The target is Ribosomal RNA adenine methylase transferase N-terminal domain-containing protein, from Pseudomonadota.

Target sequence: MALQEFGLFISSWLRSPMQVGAVTPSSDALARAMAREIDSKEEGVIVELGPGTGAVTRALLHHGIAAERLLLVERDPHFCHLLHGRFPDVRVLQGDASKLGKLLKDAGVPKVSAVVSSLPLLSLGISLQREILRESFRILDGDGGSFIQFTYGLGSPVHPVLQRRLGLTGQPVARVLWNIPPAVVWRYGKA

Starting minibinder sequence: NAGLRAKIARLLRELLSTFLRIKAVEAQMAMFQRQLASNQFTEQDRGFIRARLRMLQRELDGAKAEFAALSAEYDRTVRELAAS

Modelled complex:
């Protein structure tokens, strides 16, 4: 079966690899892999960016992260309402991840130990991607804080120019080969 | 024949997974190629983008080779089932 023939067969069904990834049966495996990167025994707030329907949120709770440690930042008010109902003990802030520092300051959020992101960073414009990364590392405790992000394929989910200019060091930390498509969880910190 | 049908189902799932990986890599490469055409970046920054494109090209070539190998195994398995 040629690649082009296969593509024509399924092209009308599949408009974007990101859409298929979001609806695949293995999405829970990816969420669990992201949650395992968080130490359930350390202190500090865990900020989740773009939780959507809460698959990663649920995985964080099942991993043993106390609900009072989680802070969800979601721009879409429909998802905010769904998350409030699904996770009543978890704080949800409706807001823009590009203004994360001000949002958390206004909410009185103390030390942040990790940021977990389900945002499609490379699909965002480079200016928006820059502001989200800058704000995320602004709120992290500088020496110990981590930014956890996934990508499909083997490459880095962070734009190479932004990684250099922000002084970020990233590495793959988990491969989820049974995910469709395969996904890799990445951890970023300041160099 | 149940074993062969199970293998065909597995191969179709692997073909879909590899196809979606190819499309994701192609989309990223297209984005970076457009950025290089835009003149928004210094020559040094363009070097980092070109280095990422070289890595993505290697991933794309490997994924296409994997797809071809899976497709050949799929075709052989279908023929084996038809002959049984």
């Amino acid at each position: 079966m040629a690649l082009q023939e296969f593509g024509l067969f399924i092209s009308s069904w599949l408009r974007s690899p990101m859409q298929v990834g979001a609806v695949t049966p293995s999405s829970d495996a990816l969420a669990r892999a992201m949650a395992r990167e968080i130490d359930s025994k350390e202190e500090g707030v865990i900020v989740e960016l773009g939780p959507g329907t809460g698959a990663v949120t649920r995985a964080l709770l099942h991993h043993g992260i106390a609900a009072e440690r989680l802070l969800l930042v979601e721009r879409d008010p429909h998802f905010c309402h769904l998350l409030h109902g699904r996770f009543p003990d978890v704080r949800v802030l409706q807001g823009d991840a590009s203004k994360l520092g001000k949002l958390l300051k206004d909410a009185g959020v103390p030390k942040v130990s990790a940021v977990v992101s389900s945002l499609p960073l490379l699909s965002l414009g480079i200016s928006l991607q820059r502001e989200i990364l800058r704000e995320s590392f602004r709120i992290l405790d500088g020496d110990g804080g981590s930014f956890i992000q996934f990508t499909y394929g083997l490459g880095s989910p962070v734009h190479p120019v932004l990684q250099r200019r922000l002084g970020l060091t990233g590495q793959p930390v988990a491969r989820v080969l049974w995910n469709i498509p395969p996904a890799v969880v990445w951890r970023y910190g300041k160099a | 024949n149940a074993g062969l049908r199970a293998k065909i189902a597995r191969l179709l799932r692997e073909l879909l997974s590899t196809f979606l990986r190819i499309k994701a890599v192609e989309a990223q490469m297209a984005m970076f190629q457009r950025q290089l055409a835009s003149n928004q970046f210094t020559e040094q920054d363009r070097g980092f983008i070109r280095a990422r494109l070289r890595m993505l090209q290697r991933e794309l070539d490997g994924a296409k080779a994997e797809f071809a190998a899976l497709s050949a195994e799929y075709d052989r398995t279908v023929r084996e089932l038809a002959a049984s």

All structures here are computer models of binder and target together, so every binding outcome is a prediction, not a measurement.

## Design 1: position 23

What does Lys23→Ile do in the binder's first helix?

Result: The mutation is predicted to be deleterious. Lys23 has no consistent partner on the target, yet the isoleucine variant cannot be placed reliably. The contacts do not explain why. The starting design remains the parent sequence.

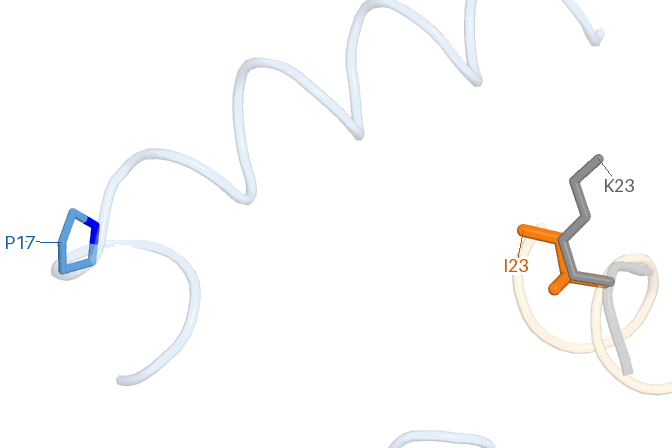
Lys23→Ile near target Pro17, with the old side chain in gray, the new one in orange and the target in blue. Each close-up shows one of several predicted models, with close polar atoms joined by dashes; the text goes by what most predictions agree on, which may be fewer bonds.

## Design 2: position 21

How does the binder fare with Arg21→His?

Result: The calculation strongly favors it, making this the parent sequence. Arginine lies against target Gly153, whereas histidine meets target Leu154 and Pro182. Binder Ser17 also gains a hydrogen bond to the backbone of target Asn179. A compact ring may fit these loops better than a long, charged chain.

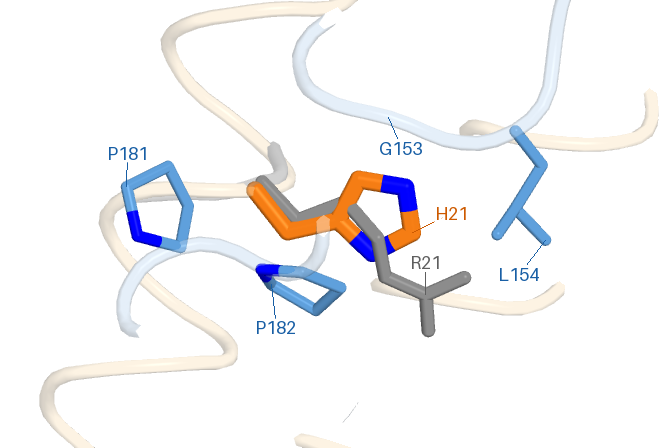
Arg21→His beside target Gly153, Leu154, Pro181 and Pro182.

## Design 3: positions 19, 24 and 74

What happens with Phe19→His/Ala24→Ile/Tyr74→Leu?

Result: The combination is predicted to be beneficial, and all three mutations carry forward. Ala24 only grazes target Val20 and Tyr152, while the larger isoleucine rests against Tyr152 and Pro181. His19 keeps target Phe6 and Gly7 but loses Leu3, and Leu74, in the second helix, makes less contact with target Met1 than tyrosine does.

Elsewhere, binder Leu16 gains target Leu14, and binder Asp75 loses its hydrogen bond to the Met1 backbone. Better packing at position 24 may contribute, but this design cannot separate the three effects.

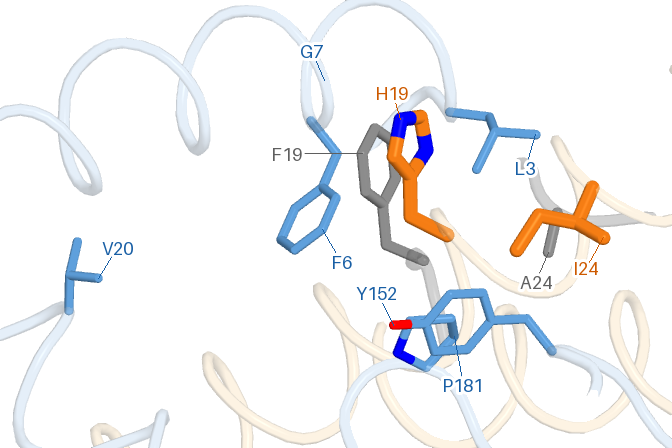
Phe19→His/Ala24→Ile with target Leu3, Phe6, Gly7, Val20, Tyr152 and Pro181.

## Design 4: position 12

Does Leu12→Met make a difference?

Result: It is predicted to be neutral, so the parent sequence keeps leucine. Both side chains reach from the first helix to target Phe9, and methionine also touches Phe6. An extra hydrophobic contact need not improve a design.

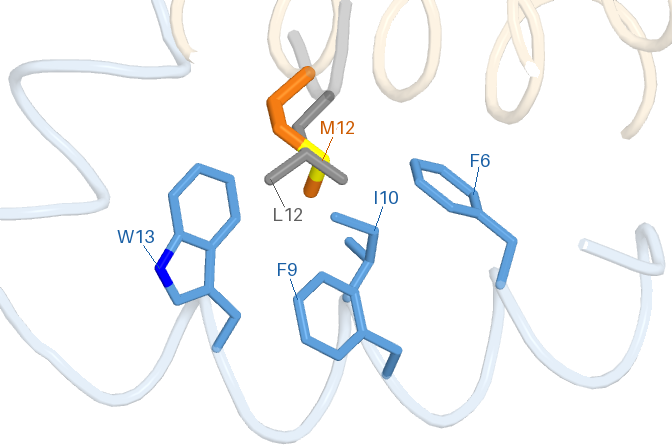
Leu12→Met near target Phe6, Phe9, Ile10 and Trp13.

## Design 5: positions 21, 31 and 71

What is the effect of His21→Ile/Met31→Phe/Ser71→Met?

Result: This set is strongly disfavored by the calculation and is dropped. Ile21 retains target Pro182 but loses Leu154, and Phe31 only brushes target Leu122, where methionine sits closely. Position 71 trades a marginal contact with target Met1 for one with Phe6.

Binder Leu16 also loses target Leu14, while binder Ser17 loses both its Asn179 hydrogen bond and its Ile180 contact. That bond arrived with His21, suggesting the histidine helps seat this helix, though any of the three mutations could share the blame.

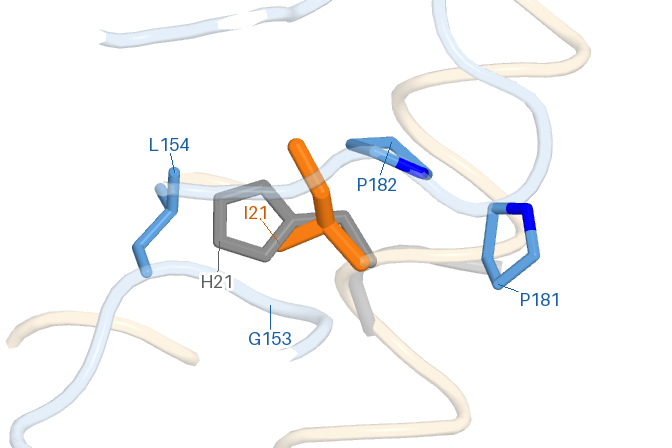
His21→Ile beside target Gly153, Leu154, Pro181 and Pro182.

## Design 6: position 41

How does the loop between the binder's helices respond to Phe41→Met?

Result: The prediction is strongly deleterious, and Phe41 stays. Its ring lies against target Ile126, His159 and Val161, whereas the methionine variant yields no dependable complex. Methionine is also hydrophobic, so the ring's breadth and rigidity may be what matters.

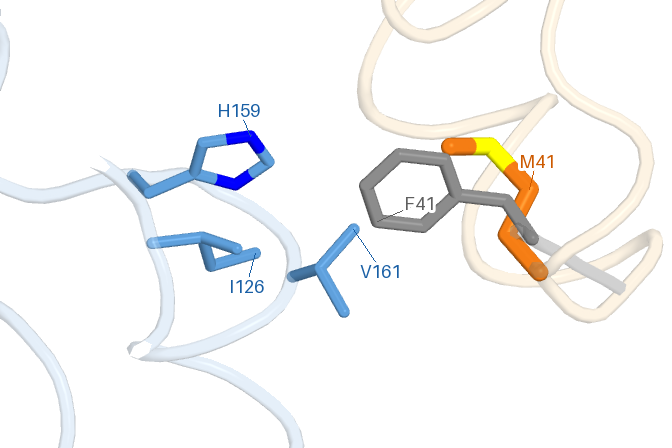
Phe41→Met overlaid on the parent's pose, with target Ile126, His159 and Val161.

## Design 7: positions 15, 41 and 52

What comes of Leu15→Met/Phe41→Leu/Arg52→Thr?

Result: The calculation strongly disfavors the trio, and none is kept. In the parent sequence, Leu15 touches target Phe6, Phe41 covers the patch around target Val161, and Arg52 meets target Pro160 while hydrogen bonding to the Ser156 and Val158 backbone. Threonine is probably too short for those bonds, but the variant's placement is uncertain and no single cause can be assigned.

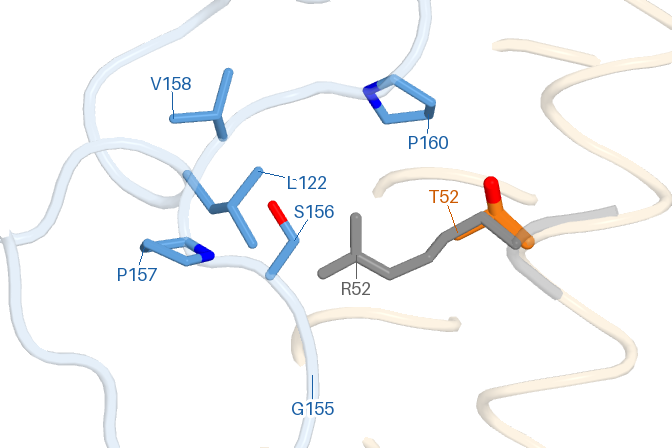
Arg52→Thr overlaid on the parent's pose, near target Ser156, Val158 and Pro160.

## Design 8: position 17

What does Ser17→Leu do to the design?

Result: It is predicted to be strongly deleterious, so serine stays. Leucine keeps target Ile180 and adds Trp13, but has no hydroxyl to bond with the Asn179 backbone. Binder Leu15 loses target Phe6, and binder Leu16 loses target Ile10 and Ile180, suggesting that the added bulk shifts the helix.

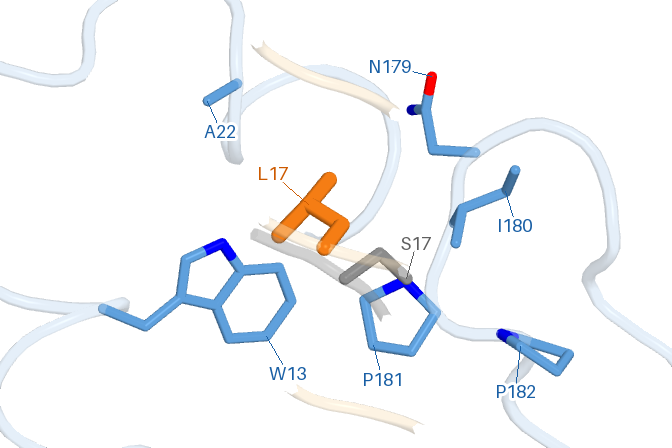
Ser17→Leu among target Trp13, Asn179, Ile180 and Pro182.

## Design 9: positions 16, 45 and 49

How does Leu16→Trp/Asp45→Tyr/Ile49→Val compare with the parent sequence?

Result: It is strongly disfavored and set aside. Leu16 nestles among target Ile10, Trp13, Leu14 and Ile180. On the second helix, Asp45 touches target Val161 and forms a salt bridge with Arg165, while Ile49 meets target His159 and Val161. The variant has no trustworthy placement, so crowding at 16, lost charge at 45 and reduced packing at 49 all remain possible causes.

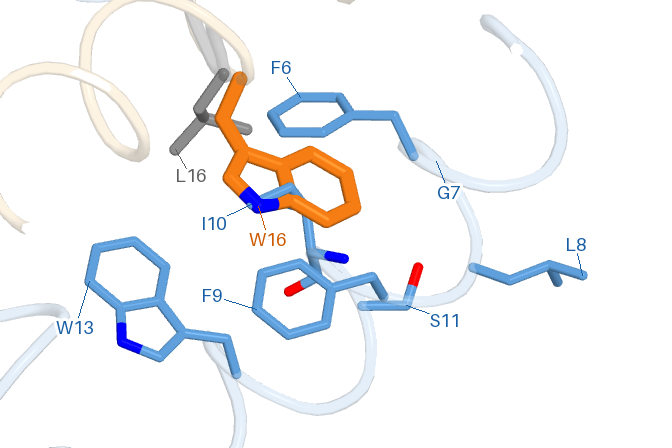
Leu16→Trp superimposed on the parent's pose, near target Phe6, Phe9, Ile10 and Trp13.

## Design 10: positions 17, 41 and 48

Where does Ser17→Val/Phe41→Arg/Phe48→Gln lead?

Result: The combination is predicted to be highly deleterious and is discarded. It removes the hydroxyl that bonds to target Asn179, puts a charge where a ring meets target Ile126 and Val161, and replaces the ring beside target Arg164. No reliable complex emerges. Positions 17 and 41 are each sensitive alone, so this says little about Gln48.

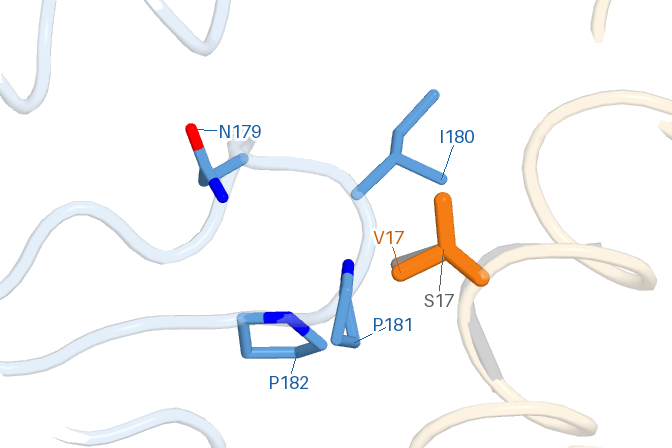
Ser17→Val overlaid on the parent's pose, with target Asn179, Ile180, Pro181 and Pro182.

## Design 11: position 59

What about Glu59→Ile in the second helix?

Result: The calculation strongly disfavors it, and glutamate remains. Glu59 lies along target Leu154 and hydrogen bonds to its backbone. With isoleucine, the binder's position becomes uncertain, plausibly because a hydrocarbon side chain cannot supply that bond.

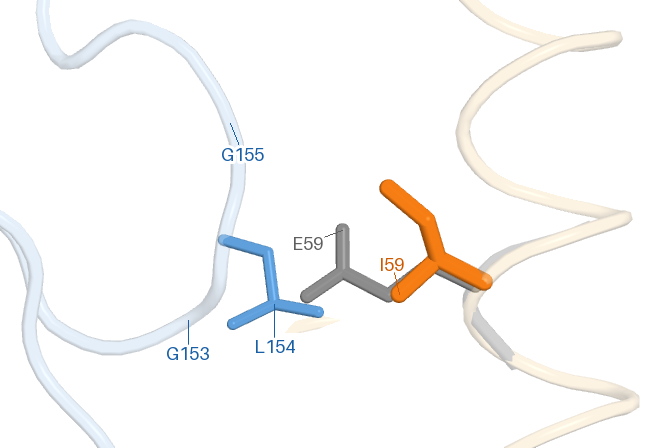
Glu59→Ile superimposed on the parent's pose, beside target Gly153, Leu154 and Gly155.

## Design 12: positions 28, 41 and 67

What do three methionines, Gln28→Met/Phe41→Met/Phe67→Met, bring?

Result: Together they are predicted to be strongly deleterious, leaving the parent sequence unchanged. Gln28 only skims target Leu122, Thr151 and Tyr152, but Phe41 sits against target Ile126, His159 and Val161, and Phe67 against target Leu3 and Phe6. The variant cannot be positioned with confidence. Phe41→Met has that effect alone and may be explanation enough.

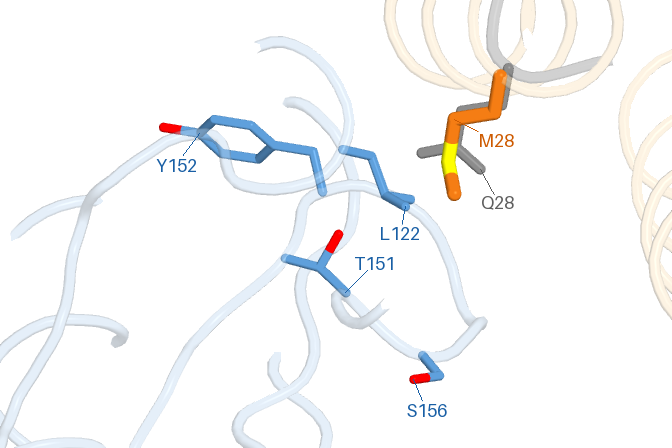
Gln28→Met overlaid on the parent's pose, with target Leu122, Thr151, Tyr152 and Ser156.

## Design 13: position 17

How does an aromatic substitution, Ser17→Trp, fare?

Result: It is strongly disfavored and is not retained. Tryptophan reaches target Phe9 and Trp13 as well as Ile180, but serine's bond to Asn179 disappears. Binder Leu15 loses target Phe6, and binder Leu16 loses target Leu14 and Ile180. As with leucine, the new contacts apparently cannot offset the missing bond and disturbed neighbors.

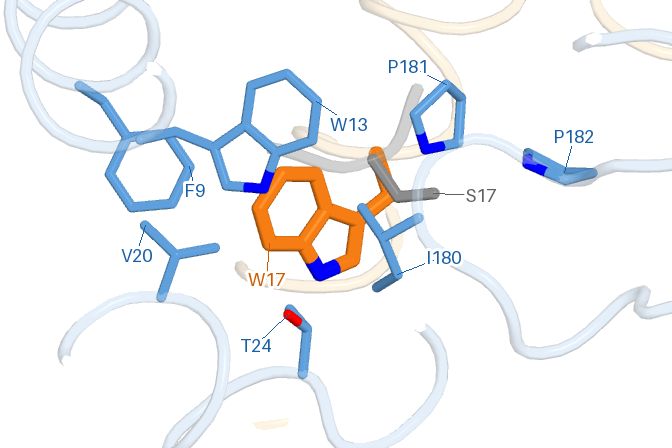
Ser17→Trp among target Phe9, Trp13, Ile180 and Pro181.

## Design 14: position 32

What follows from Phe32→Gln in the first helix?

Result: The predicted effect is strongly deleterious, so Phe32 stays. Its ring rests against target His159 and Pro160, while the glutamine variant has no well-defined placement. Aromatic faces pair well with histidine and proline rings, and a flexible amide is probably a poor substitute.

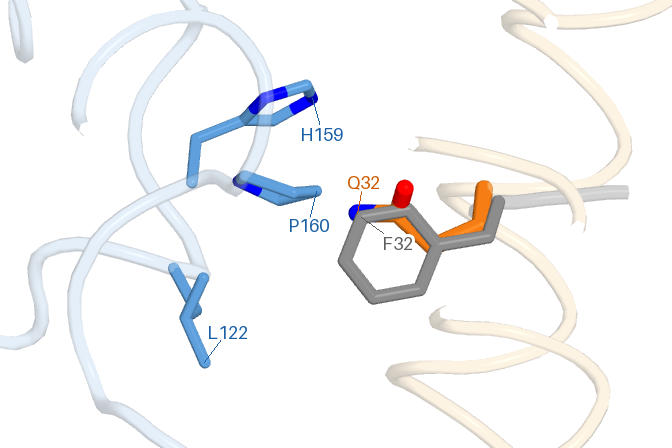
Phe32→Gln near target Leu122, His159 and Pro160.

## Design 15: position 52

How does the calculation treat Arg52→Phe?

Result: The mutation is strongly disfavored, and arginine is kept. Arg52 touches target Pro160 and hydrogen bonds to the backbone of Ser156 and Val158. Phenylalanine's ring cannot make those bonds, which may be why the variant gives no convincing complex.

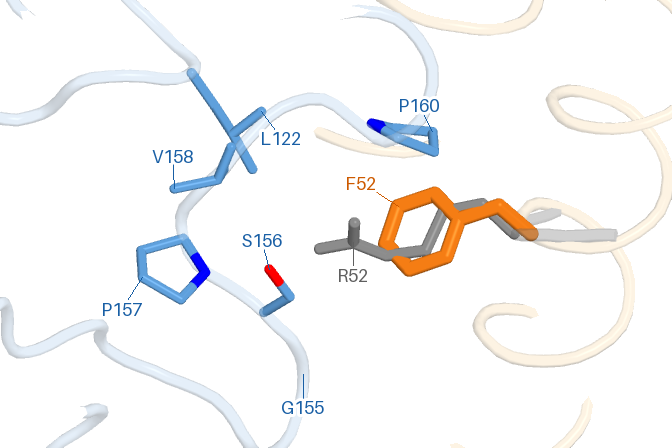
Arg52→Phe overlaid on the parent's pose, near target Ser156, Val158 and Pro160.

## Design 16: position 48

What follows from Phe48→Asp in the second helix?

Result: It is predicted to be beneficial and enters the parent sequence. Phenylalanine simply lies against target Arg164. Aspartate keeps that contact, adds a salt bridge to the same arginine and touches target Pro160. Meanwhile, target His159 gains packing from binder Gln35 and loses it from binder Phe41. Charge pairing is the likely benefit, with Asp48 joining binder Asp45 opposite the target's two neighboring arginines.

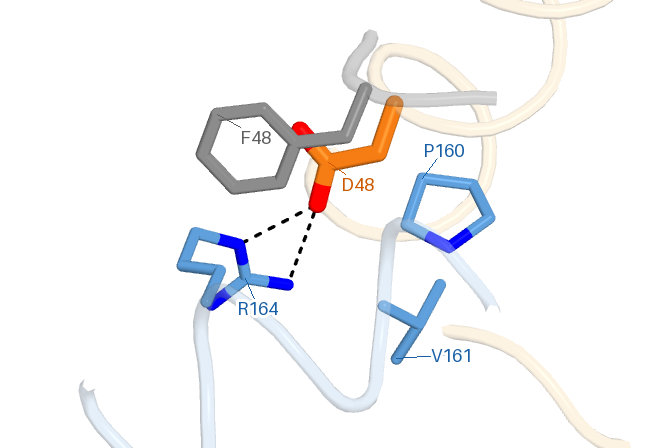
Phe48→Asp beside target Pro160, Val161 and Arg164.

## Design 17: position 24

What does another acidic mutation, Ile24→Glu, do?

Result: The calculation disfavors it, so isoleucine remains. Glutamate keeps target Tyr152 but loses Pro181, and binder Ser17 loses contact with target Ile180. This patch seems better suited to a nonpolar side chain than to a charge.

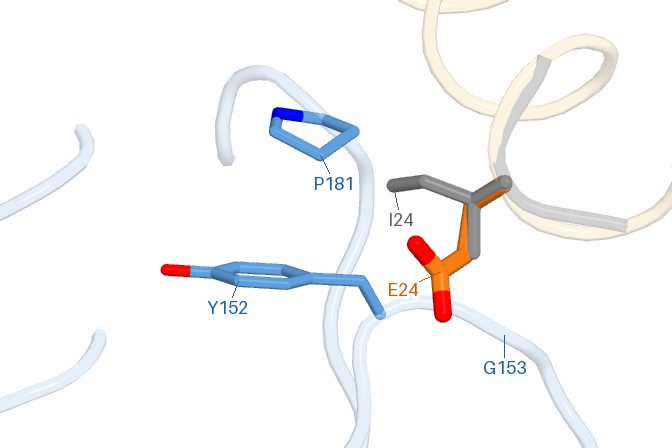
Ile24→Glu with target Tyr152, Gly153 and Pro181.

## Design 18: position 22

Does Ile22→Trp make a difference?

Result: The mutation is predicted to be neutral and is not carried forward. Ile22 touches target Leu3, whereas tryptophan finds no lasting partner, and binder Gln35 loses its packing against target His159. Neither contact appears essential.

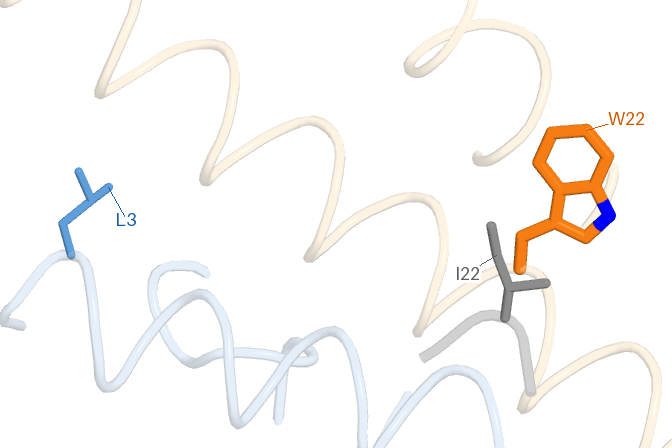
Ile22→Trp near target Leu3.

## What the predictions favor

Design 16 is the best overall, and the calculation strongly favors it over the start. It carries Phe19→His/Arg21→His/Ala24→Ile/Phe48→Asp/Tyr74→Leu, and its interface is modeled with confidence.

Final sequence: NAGLRAKIARLLRELLSTHLHIKIVEAQMAMFQRQLASNQFTEQDRGDIRARLRMLQRELDGAKAEFAALSAELDRTVRELAAS

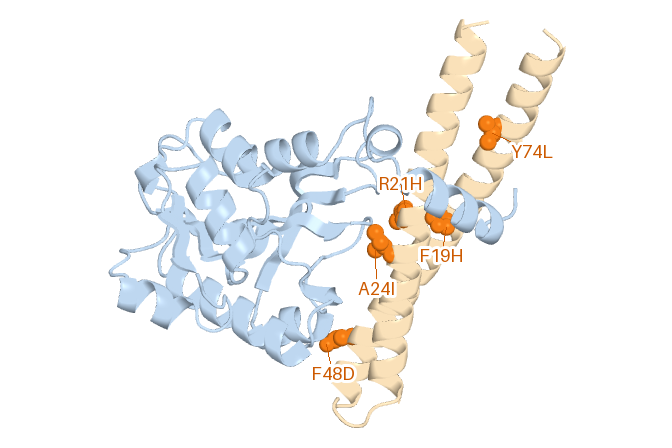
The final complex, with the target in pale blue, the binder in pale orange and side chains that differ from the start as orange spheres.

Along the target's loops, the predictions favor polar side chains that bond to backbone: a small serine at binder position 17 for target Asn179, arginine at 52 for Ser156 and Val158, and glutamate at 59 for Leu154. Opposite target Arg164 and Arg165, they favor acidic residues, with direct support for binder Asp48 and less certain support for Asp45.

For packing, they favor histidine at 21 against target Leu154 and Pro182, isoleucine at 24 against Tyr152 and Pro181, and aromatic rings at 32 and 41 around His159, Pro160 and Val161. Binder Leu15, Leu16 and Phe67 cover the target's hydrophobic N-terminal helix, though none is tested alone. Positions 12 and 22 tolerate the mutations tried.

The predictions argue against adding bulk at binder position 17, putting an acid at 24, giving up the rings at 32 or 41, or replacing Lys23 with isoleucine. Most consistently, they disfavor trading a hydrogen bond to the target's backbone for a hydrophobic side chain.